Antibody variants against an actinomycete acyl carrier protein

Target, acyl carrier protein from Actinomycetes: MTDVYQQLVEILTTRFETEPDEIGPDVTFEELDLDSLFMVELALVLQKEFNVKIADEDATPRTTIGALAGVIEASLSRAA

Starting antibody Fv, with heavy (H:) and light (L:) chains numbered sequentially and target residues left unprefixed: VH: DVQLKQSGPGLVQPSQSLSITCTVSGFSLSSKSVHWVRQSPGKGLEWLGVIYSGGGTRYNAAFISRLTISKDNSKSQVFFKMNSLQANDTGIYYCGRLTGGGEDYYWGQGTSVTVSS VL: DIQMTQTTSSLSASLGDRVTISCRASQDIFNALNWYQQKPDGTVKLLIYYTSNLQSGVPSRFSGSGSGTDYSLTISNLEQEDIATYFCQQYFKYPRTFGGGTKLEIK

The predicted pose of the binder on its target:
Amino acid sequence: MTDVYQQLVEILTTRFETEPDEIGPDVTFEELDLDSLFMVELALVLQKEFNVKIADEDATPRTTIGALAGVIEASLSRAA
Amino acid sequence: DVQLKQSGPGLVQPSQSLSITCTVSGFSLSSKSVHWVRQSPGKGLEWLGVIYSGGGTRYNAAFISRLTISKDNSKSQVFFKMNSLQANDTGIYYCGRLTGGGEDYYWGQGTSVTVSS
Amino acid sequence: DIQMTQTTSSLSASLGDRVTISCRASQDIFNALNWYQQKPDGTVKLLIYYTSNLQSGVPSRFSGSGSGTDYSLTISNLEQEDIATYFCQQYFKYPRTFGGGTKLEIK
């Protein structure tokens, strides 16, 4: 996984207090009991931190943590 | 002083169920996940599944049809149940905290399980 | 599933030797790799996490390295207490998977 994935993990653990041992690229947010409100708040933080836009359908509780990092990576590549 | 203490039967007849209780101390089940791993002569160490702090579970696909992990946070107990045991399920079964990249790591003493043929 | 391969299943070495145990992943695991020691009595301890970080209380003669698919555990100045089986384990994806182990014996 890339620098974006590692930064996402750091945001989850430090700013959202997600348990580090439960995070993984193929883990969904809903597996961790994180709901739609959490995802809205997370998406706002990520859009600010990475200066990207994240579509609502790309940041849902059914999204894996790895897939969300991939969405951010794709946005950063388009802006380059 | 993190400890995971395991109980349960050591000898199981074929097609019967295995039940192991993992009693934890030194941490709360509401804040940490607990994993299950077994060690067998034929397959070495195998990860079986996890129960997350919030109660969600994930299972190894090879075991998902016959494995259930549950817990009671107030009793500090995690329950492991596996159905339809066969001879190749013989091994030592551990509950534990498996780090995902941090320093937290603790395994129970293991439960030796023999499935008589 | 990510397969973890330790091609050397047993290894003999002398006290004071430097020993390297290899572990290969079937795909890139981005350094998400742990090393465990299992003593003959069955006790399992974490030695190294995230490829190269030494667990608290583990002697500094243990070290880890690698990247991509290729990882190594090195034991310098081998001691009698190092008789054990050593396992790598990836935590990049579920299911978490382990190498087959390398049994270390002292001549």

All structures and binding effects here are model predictions, and experiments might show otherwise.

Q: H:Arg58 forms salt bridges with Asp26 and Glu31 and hydrogen-bonds to the Asp26 backbone, while L:Lys93 rests against Asp26. How does H:R58L + L:K93Y compare with the starting design, the initial reference?

A: The modelled interaction gets much weaker, and the variant cannot be placed reliably on the target. Both mutations remove positive charge beside acidic residues, a likely cause, though their shares cannot be separated.

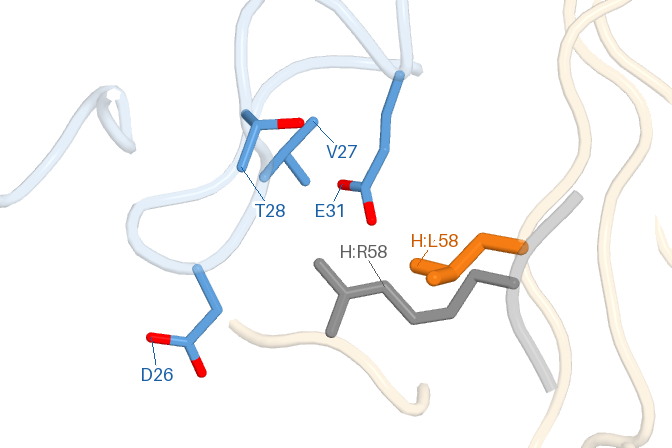
H:R58L near Asp26 and Glu31, with the old side chain gray, the new one orange and target residues blue. The close-ups each come from a single predicted structure, whose polar contacts are dashed; some don't hold up in repeat predictions, and the text doesn't count them.

Q: H:Ser31 grazes Glu19, H:Tyr52 lies against Glu22, Glu31 and Leu32, and L:Phe92 meets Met1 and Pro25. What does H:S31Y + H:Y52M + L:F92L do?

A: It ranks lower, with no dependable binding geometry. Trading the rings at H:52 and L:92 for aliphatic side chains may sacrifice broad packing surfaces, but the added bulk at H:31 could also matter.

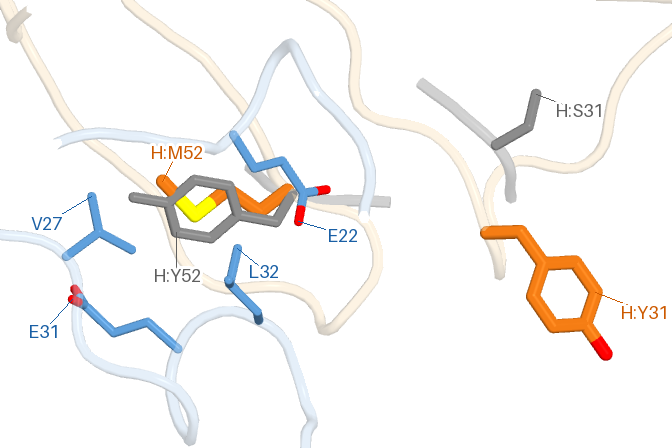
H:Y52M and H:S31Y, shown with Glu22, Val27, Glu31 and Leu32.

Q: Next to H:Tyr52 in CDR-H2, H:Ser53 hydrogen-bonds to Glu22 through both backbone and side chain. What follows from H:Y52W + H:S53H?

A: The pair is predicted to be beneficial and becomes the reference. The binder shifts, and H:Trp52 covers Glu22, Val27 and Glu31. H:His53 keeps the bonds to Glu22 and also reaches Leu32, packing against it and bonding to its backbone. Elsewhere, H:Ser33 and H:His35 bond to Asp21, and H:Arg97 pairs with Glu19. The larger side chains probably seat the loop more fully.

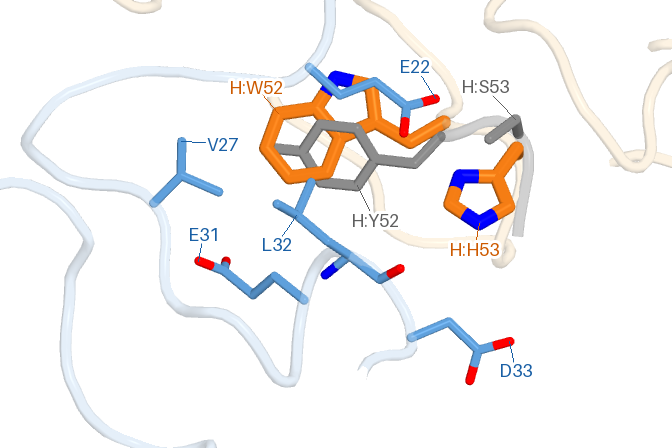
H:Y52W + H:S53H beside Glu22, Val27, Glu31 and Leu32.

Q: L:Ala32, in CDR-L1, has no lasting contact with the target. What is the effect of L:A32Y?

A: It is predicted to be neutral and is not kept. The tyrosine packs against Gln6 and hydrogen-bonds to it, and L:Tyr94 gains contact with Val27. A ring evidently fits here, but these contacts alone bring no clear gain.

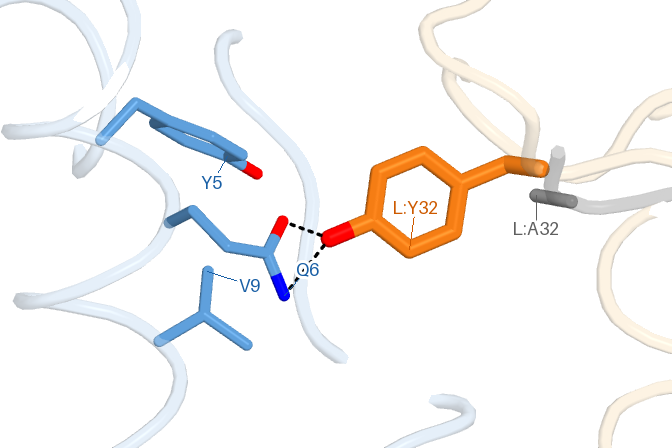
L:A32Y facing Tyr5, Gln6 and Val9.

Q: H:Gly101, like L:Ala32, makes no steady contact, while L:Phe92 touches Met1 and Pro25. How does H:G101K + L:A32Y + L:F92Y fare?

A: The modelled interaction gets stronger, and all three mutations enter the reference. L:Tyr32 now lies along Tyr5, Gln6 and Val9 of a target helix, L:Tyr92 meets Tyr5 and Pro25, and H:Lys101 just brushes Thr14. Asp21 gains bonds to H:His35, H:Arg97 and H:Leu98 while losing a hydrogen bond to L:Tyr94 and a salt bridge to L:Arg96. H:Asp104 also no longer sits close to the like-charged Glu19. Since L:A32Y alone was neutral, the gain seems to need at least one of its partners.

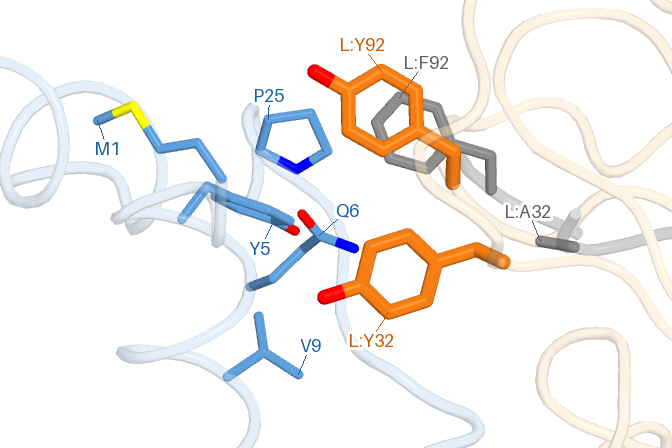
L:F92Y and L:A32Y near Tyr5, Gln6, Val9 and Pro25.

Q: H:Arg97, in CDR-H3, forms salt bridges with Glu19 and Asp21, and L:Tyr91 lightly touches Ile23. What happens with H:R97W + L:Y91D?

A: This variant ranks lower and is dropped. Neither new residue holds a contact, and H:His35 loses its packing and backbone bond with Asp21. Removing a positive charge and adding a negative one probably both suit this acidic surface poorly.

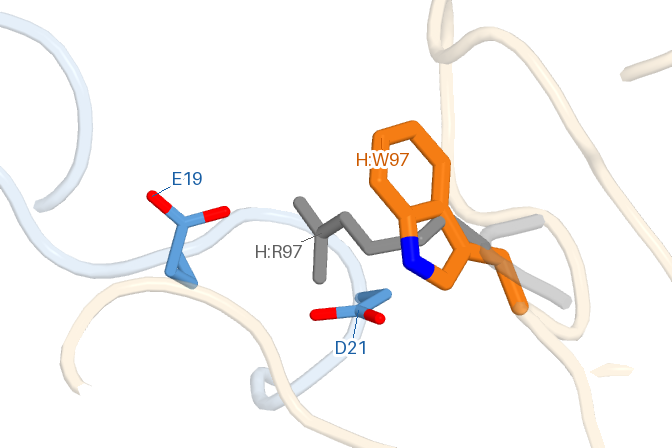
H:R97W with Glu19 and Asp21.

Q: H:His53 bonds to and packs against Glu22 and Leu32, while L:Phe30 rests on Gln6 and bonds to it through its backbone. Where does H:H53R + L:F30Y rank?

A: About level with the reference, which stays. H:Arg53 forms a salt bridge with Glu22 and bonds to the Glu17 backbone, but gives up Leu32. L:Tyr30 keeps the bond to Gln6 and packs on Thr2. With H:Ser33 gaining bonds to Glu19 and H:Leu98 losing its bond to Asp21, this looks like an even trade.

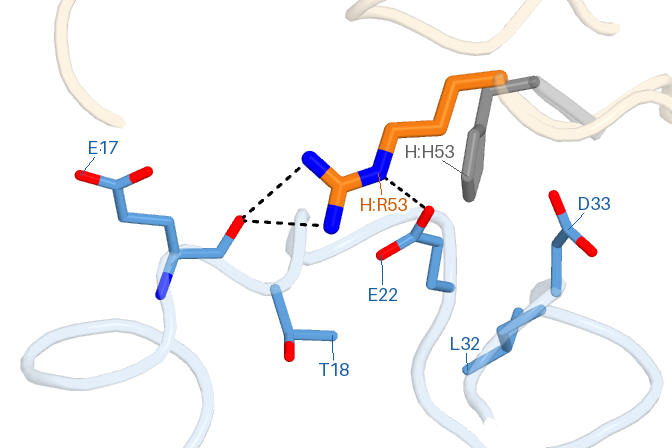
H:H53R among Glu17, Glu22 and Leu32.

Q: H:Ser31 skims Glu19, H:Arg97 pairs with Glu19 and Asp21, and the H:Leu98 backbone bonds to Asp21. What comes of H:S31N + H:R97P + H:L98I?

A: The combination is predicted to be strongly deleterious. H:Asn31 remains marginal, H:Pro97 and H:Ile98 make no steady contact, and H:His35 and H:Thr99 lose bonds to Asp21. Besides removing a charge, a proline followed by a beta-branched residue may distort the backbone that cradles Asp21.

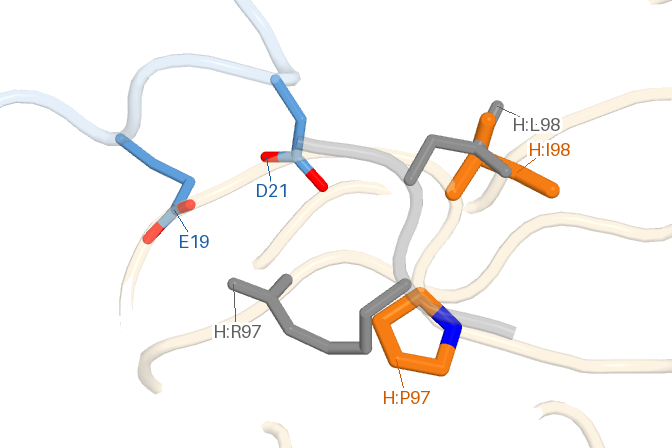
H:R97P and H:L98I near Glu19 and Asp21.

Q: H:Lys101 only brushes Thr14, and L:Tyr50, in CDR-L2, hydrogen-bonds to Gln6. How does H:K101H + L:Y50F compare?

A: The modelled interaction gets weaker, so the reference stands. H:His101 packs on Pro20, but L:Phe50 lacks the hydroxyl and scarcely reaches Gln6. L:Tyr32 loses Val9, and H:His35 and H:Leu98 lose bonds to Asp21. The missing hydroxyl, the reduced positive charge or both could be responsible.

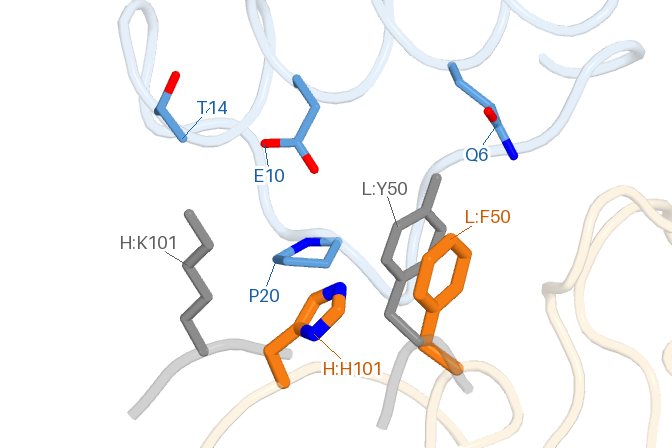
H:K101H + L:Y50F with Gln6, Thr14 and Pro20.

Q: H:Leu98 engages Asp21 through a backbone hydrogen bond. What does H:L98K do on its own?

A: It ranks far lower, and no reliable complex emerges. Positive charge is therefore not welcome everywhere, even near an aspartate. The contacts do not explain the loss, though lysine may upset the loop's own packing.

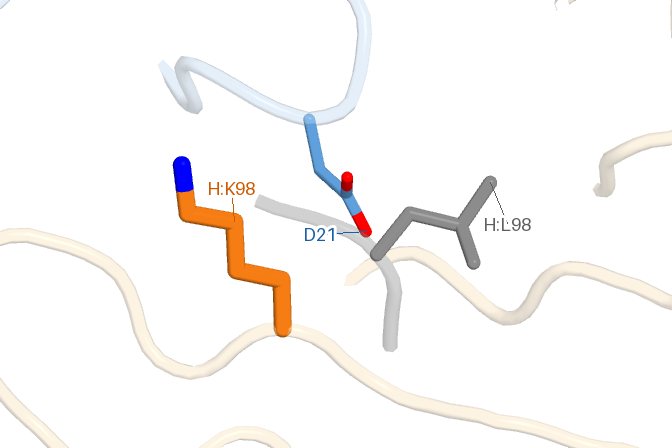
H:L98K near Asp21, with the variant superimposed on the earlier pose.

Q: H:Arg58 still engages Asp26 and Glu31, while H:Gly100 has no regular target contact. What is the effect of H:R58M + H:G100D?

A: It is predicted to be strongly deleterious, leaving the binder's placement uncertain. Methionine offers length without arginine's charge or hydrogen bonds, and the aspartate may be repelled by the acidic target. Either could account for the drop.

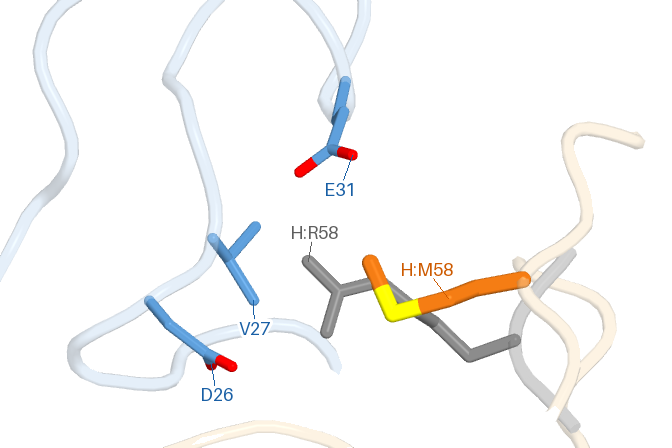
H:R58M beside Asp26, Val27 and Glu31.

Q: H:Trp52 covers Glu22, Val27 and Glu31, the H:Leu98 backbone bonds to Asp21, and H:Gly100 is free of steady contacts. How does H:W52F + H:L98N + H:G100K fare?

A: The modelled interaction is about unchanged, and the variant is set aside. H:Phe52 keeps Glu22 and Glu31, H:Asn98 preserves the backbone bond, and H:Lys100 packs on Pro20. Against that, H:Arg97 loses Asp21, and L:Tyr32 loses Gln6 and Val9. Leucine is apparently not essential at H:98, at least in this combination.

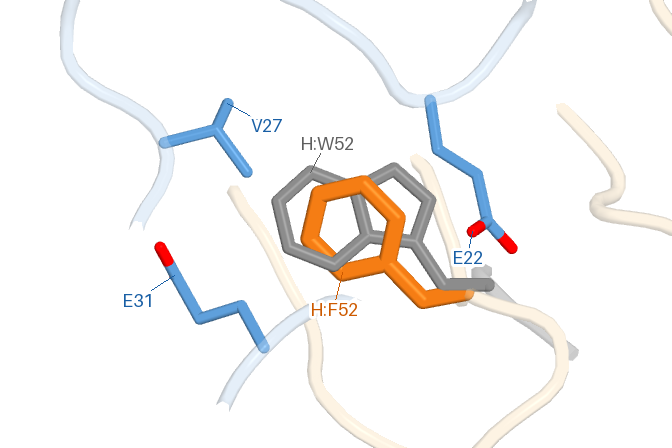
H:W52F with Glu22, Val27 and Glu31.

Q: L:Arg96, in CDR-L3, hydrogen-bonds to the backbone of Asp21 and Ile23, and H:Trp52 packs as before. What follows from H:W52H + L:R96N?

A: The variant ranks much lower. The binder shifts, with H:His52 bonding to Glu31 and touching Leu32 but leaving Glu22 and Val27. L:Asn96 makes no lasting contact, and H:Ser33 and H:His35 lose bonds to Asp21. Asparagine is probably too short to replace arginine, and the smaller, more polar ring may add to the loss.

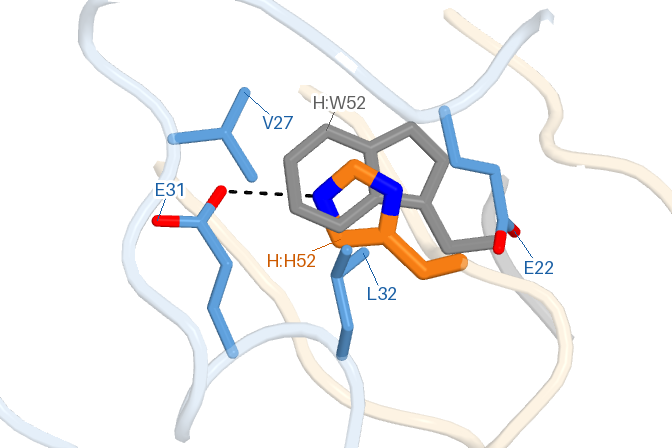
H:W52H among Glu22, Val27, Glu31 and Leu32.

Q: H:Arg58 holds Asp26 and Glu31, and L:Arg96 holds the backbone of Asp21 and Ile23. What happens with H:R58Y + L:R96K?

A: The modelled interaction gets far weaker. H:Tyr58 finds no steady partner, L:Lys96 merely grazes Ile23, and light-chain packing on Gln6, Val9 and Glu22 thins. Lysine retains the charge without reproducing the bonds, which suggests that arginine's forked tip matters, although H:R58Y could explain the drop too.

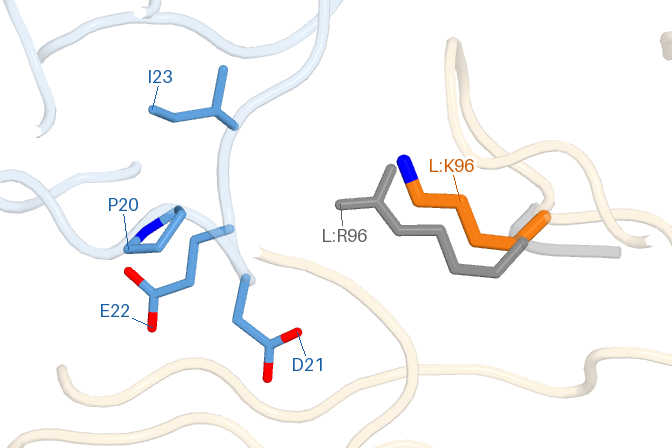
L:R96K near Pro20, Asp21, Glu22 and Ile23.

Q: L:Tyr94, in CDR-L3, packs on Glu22 and Val27 and hydrogen-bonds to the backbone of Asp21 and Glu22. What does L:Y94F do?

A: It is predicted to be beneficial and joins the reference. L:Phe94 keeps the packing without the hydrogen bonds. H:Ser33 switches its bond from Asp21 to Glu19, while H:His35 and H:Arg97 each lose a link to the Asp21 side chain. The contacts alone do not explain the gain; perhaps burying the hydroxyl cost more than its bonds returned.

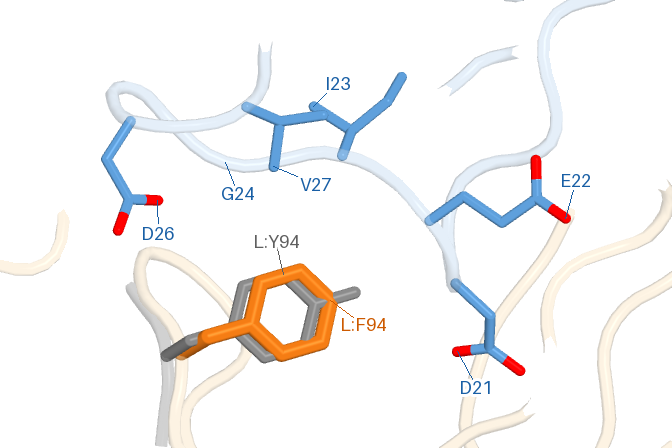
L:Y94F with Asp21, Glu22 and Val27.

Q: L:Tyr32 lies along Tyr5, Gln6 and Val9, and L:Lys93 rests on Pro25. Where does L:Y32F + L:K93R rank?

A: It roughly ties with the reference and is not adopted. L:Phe32 packs on the same residues, suggesting that the ring matters more than the hydroxyl. L:Arg93 keeps Pro25 and adds a salt bridge to Asp26, which may be too exposed to water to contribute much.

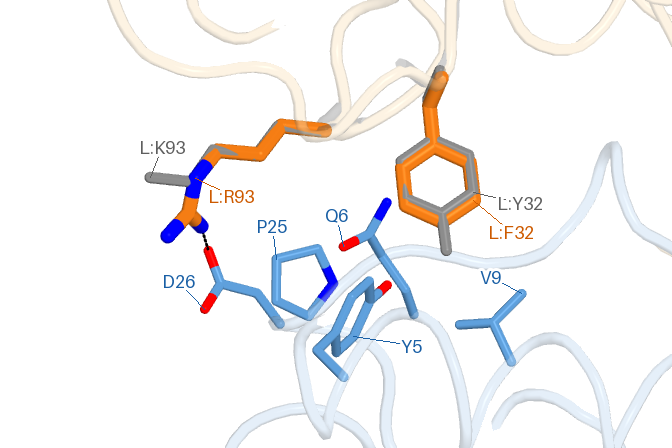
L:Y32F + L:K93R with Tyr5, Gln6, Val9, Pro25 and Asp26.

Q: L:Phe30 touches Thr2 and Gln6, L:Tyr32 covers the same helix face as before, and L:Arg96 bonds to the backbone of Asp21 and Ile23. What comes of L:F30L + L:Y32K + L:R96H?

A: This set is predicted to be highly deleterious. None of the new residues holds the target, the binder moves, and H:Asp104 ends up near the like-charged Asp21. The light chain probably loses its footing on the helix and the acidic stretch together.

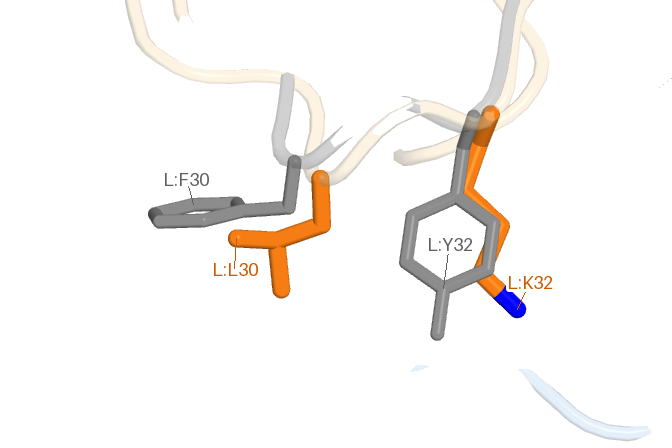
L:Y32K and L:F30L, with the earlier binder overlaid on the new pose and no target residues drawn.

Q: H:His35, in CDR-H1, packs on Asp21 and bonds to its backbone, while H:Trp52 covers Glu22, Val27 and Glu31. How does H:H35N + H:W52F compare?

A: It ranks higher and becomes the reference. H:Asn35 hydrogen-bonds to the Asp21 side chain, and H:Phe52 keeps the tryptophan's partners, although H:Arg58 loses its salt bridge to Asp26. A compact amide may suit the carboxylate better, but neither mutation is tested alone.

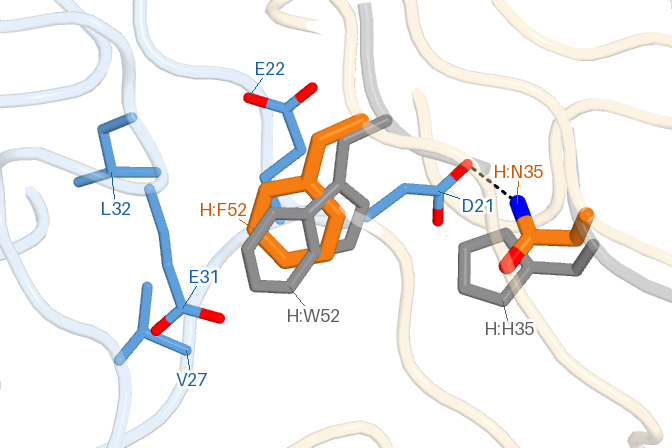
H:W52F and H:H35N near Asp21, Glu22, Val27 and Glu31.

This variant is the best overall and ranks far above the start, with a confidently predicted interface. It carries H:H35N + H:Y52F + H:S53H + H:G101K + L:A32Y + L:F92Y + L:Y94F.

Final sequence: VH: DVQLKQSGPGLVQPSQSLSITCTVSGFSLSSKSVNWVRQSPGKGLEWLGVIFHGGGTRYNAAFISRLTISKDNSKSQVFFKMNSLQANDTGIYYCGRLTGKGEDYYWGQGTSVTVSS VL: DIQMTQTTSSLSASLGDRVTISCRASQDIFNYLNWYQQKPDGTVKLLIYYTSNLQSGVPSRFSGSGSGTDYSLTISNLEQEDIATYFCQQYYKFPRTFGGGTKLEIK

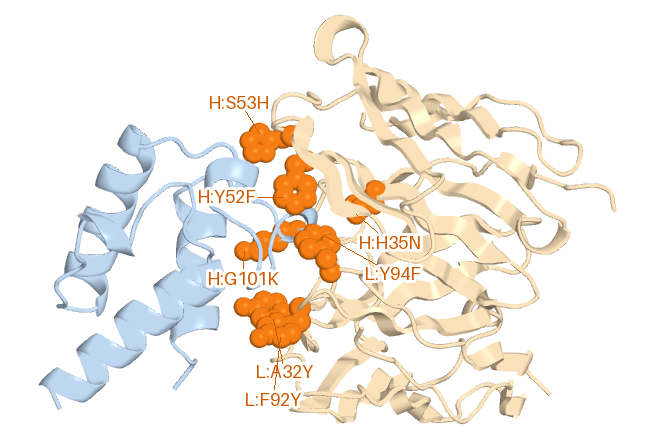
The final complex, with the target pale blue, the binder pale orange and side chains that differ from the start as orange spheres.

The predictions favor a binder that surrounds the target's acidic stretch from Glu19 to Glu22 with hydrogen-bond donors: H:Ser33, H:Asn35, H:His53, H:Thr99 and the backbone of H:98. They also favor arginine at H:97 for Glu19, at H:58 for Glu31 and the Asp26 backbone, and at L:96 for the backbone of Pro20, Asp21 and Ile23. Every variant replacing one of these arginines ranks lower, though each carries other mutations too.

Aromatic rings are favored for packing: phenylalanine or tryptophan at H:52 and phenylalanine at L:94 against Glu22 and Val27, and rings at L:30, L:32 and L:92 against the Tyr5 to Val9 helix face and Pro25. A hydroxyl appears worth keeping at L:50 for Gln6, dispensable at L:32 and better omitted at L:94. The predictions argue against lysine at H:98 and, less directly, against proline at H:97, new acidic residues at H:100 or L:91, and non-aromatic replacements for the packing rings.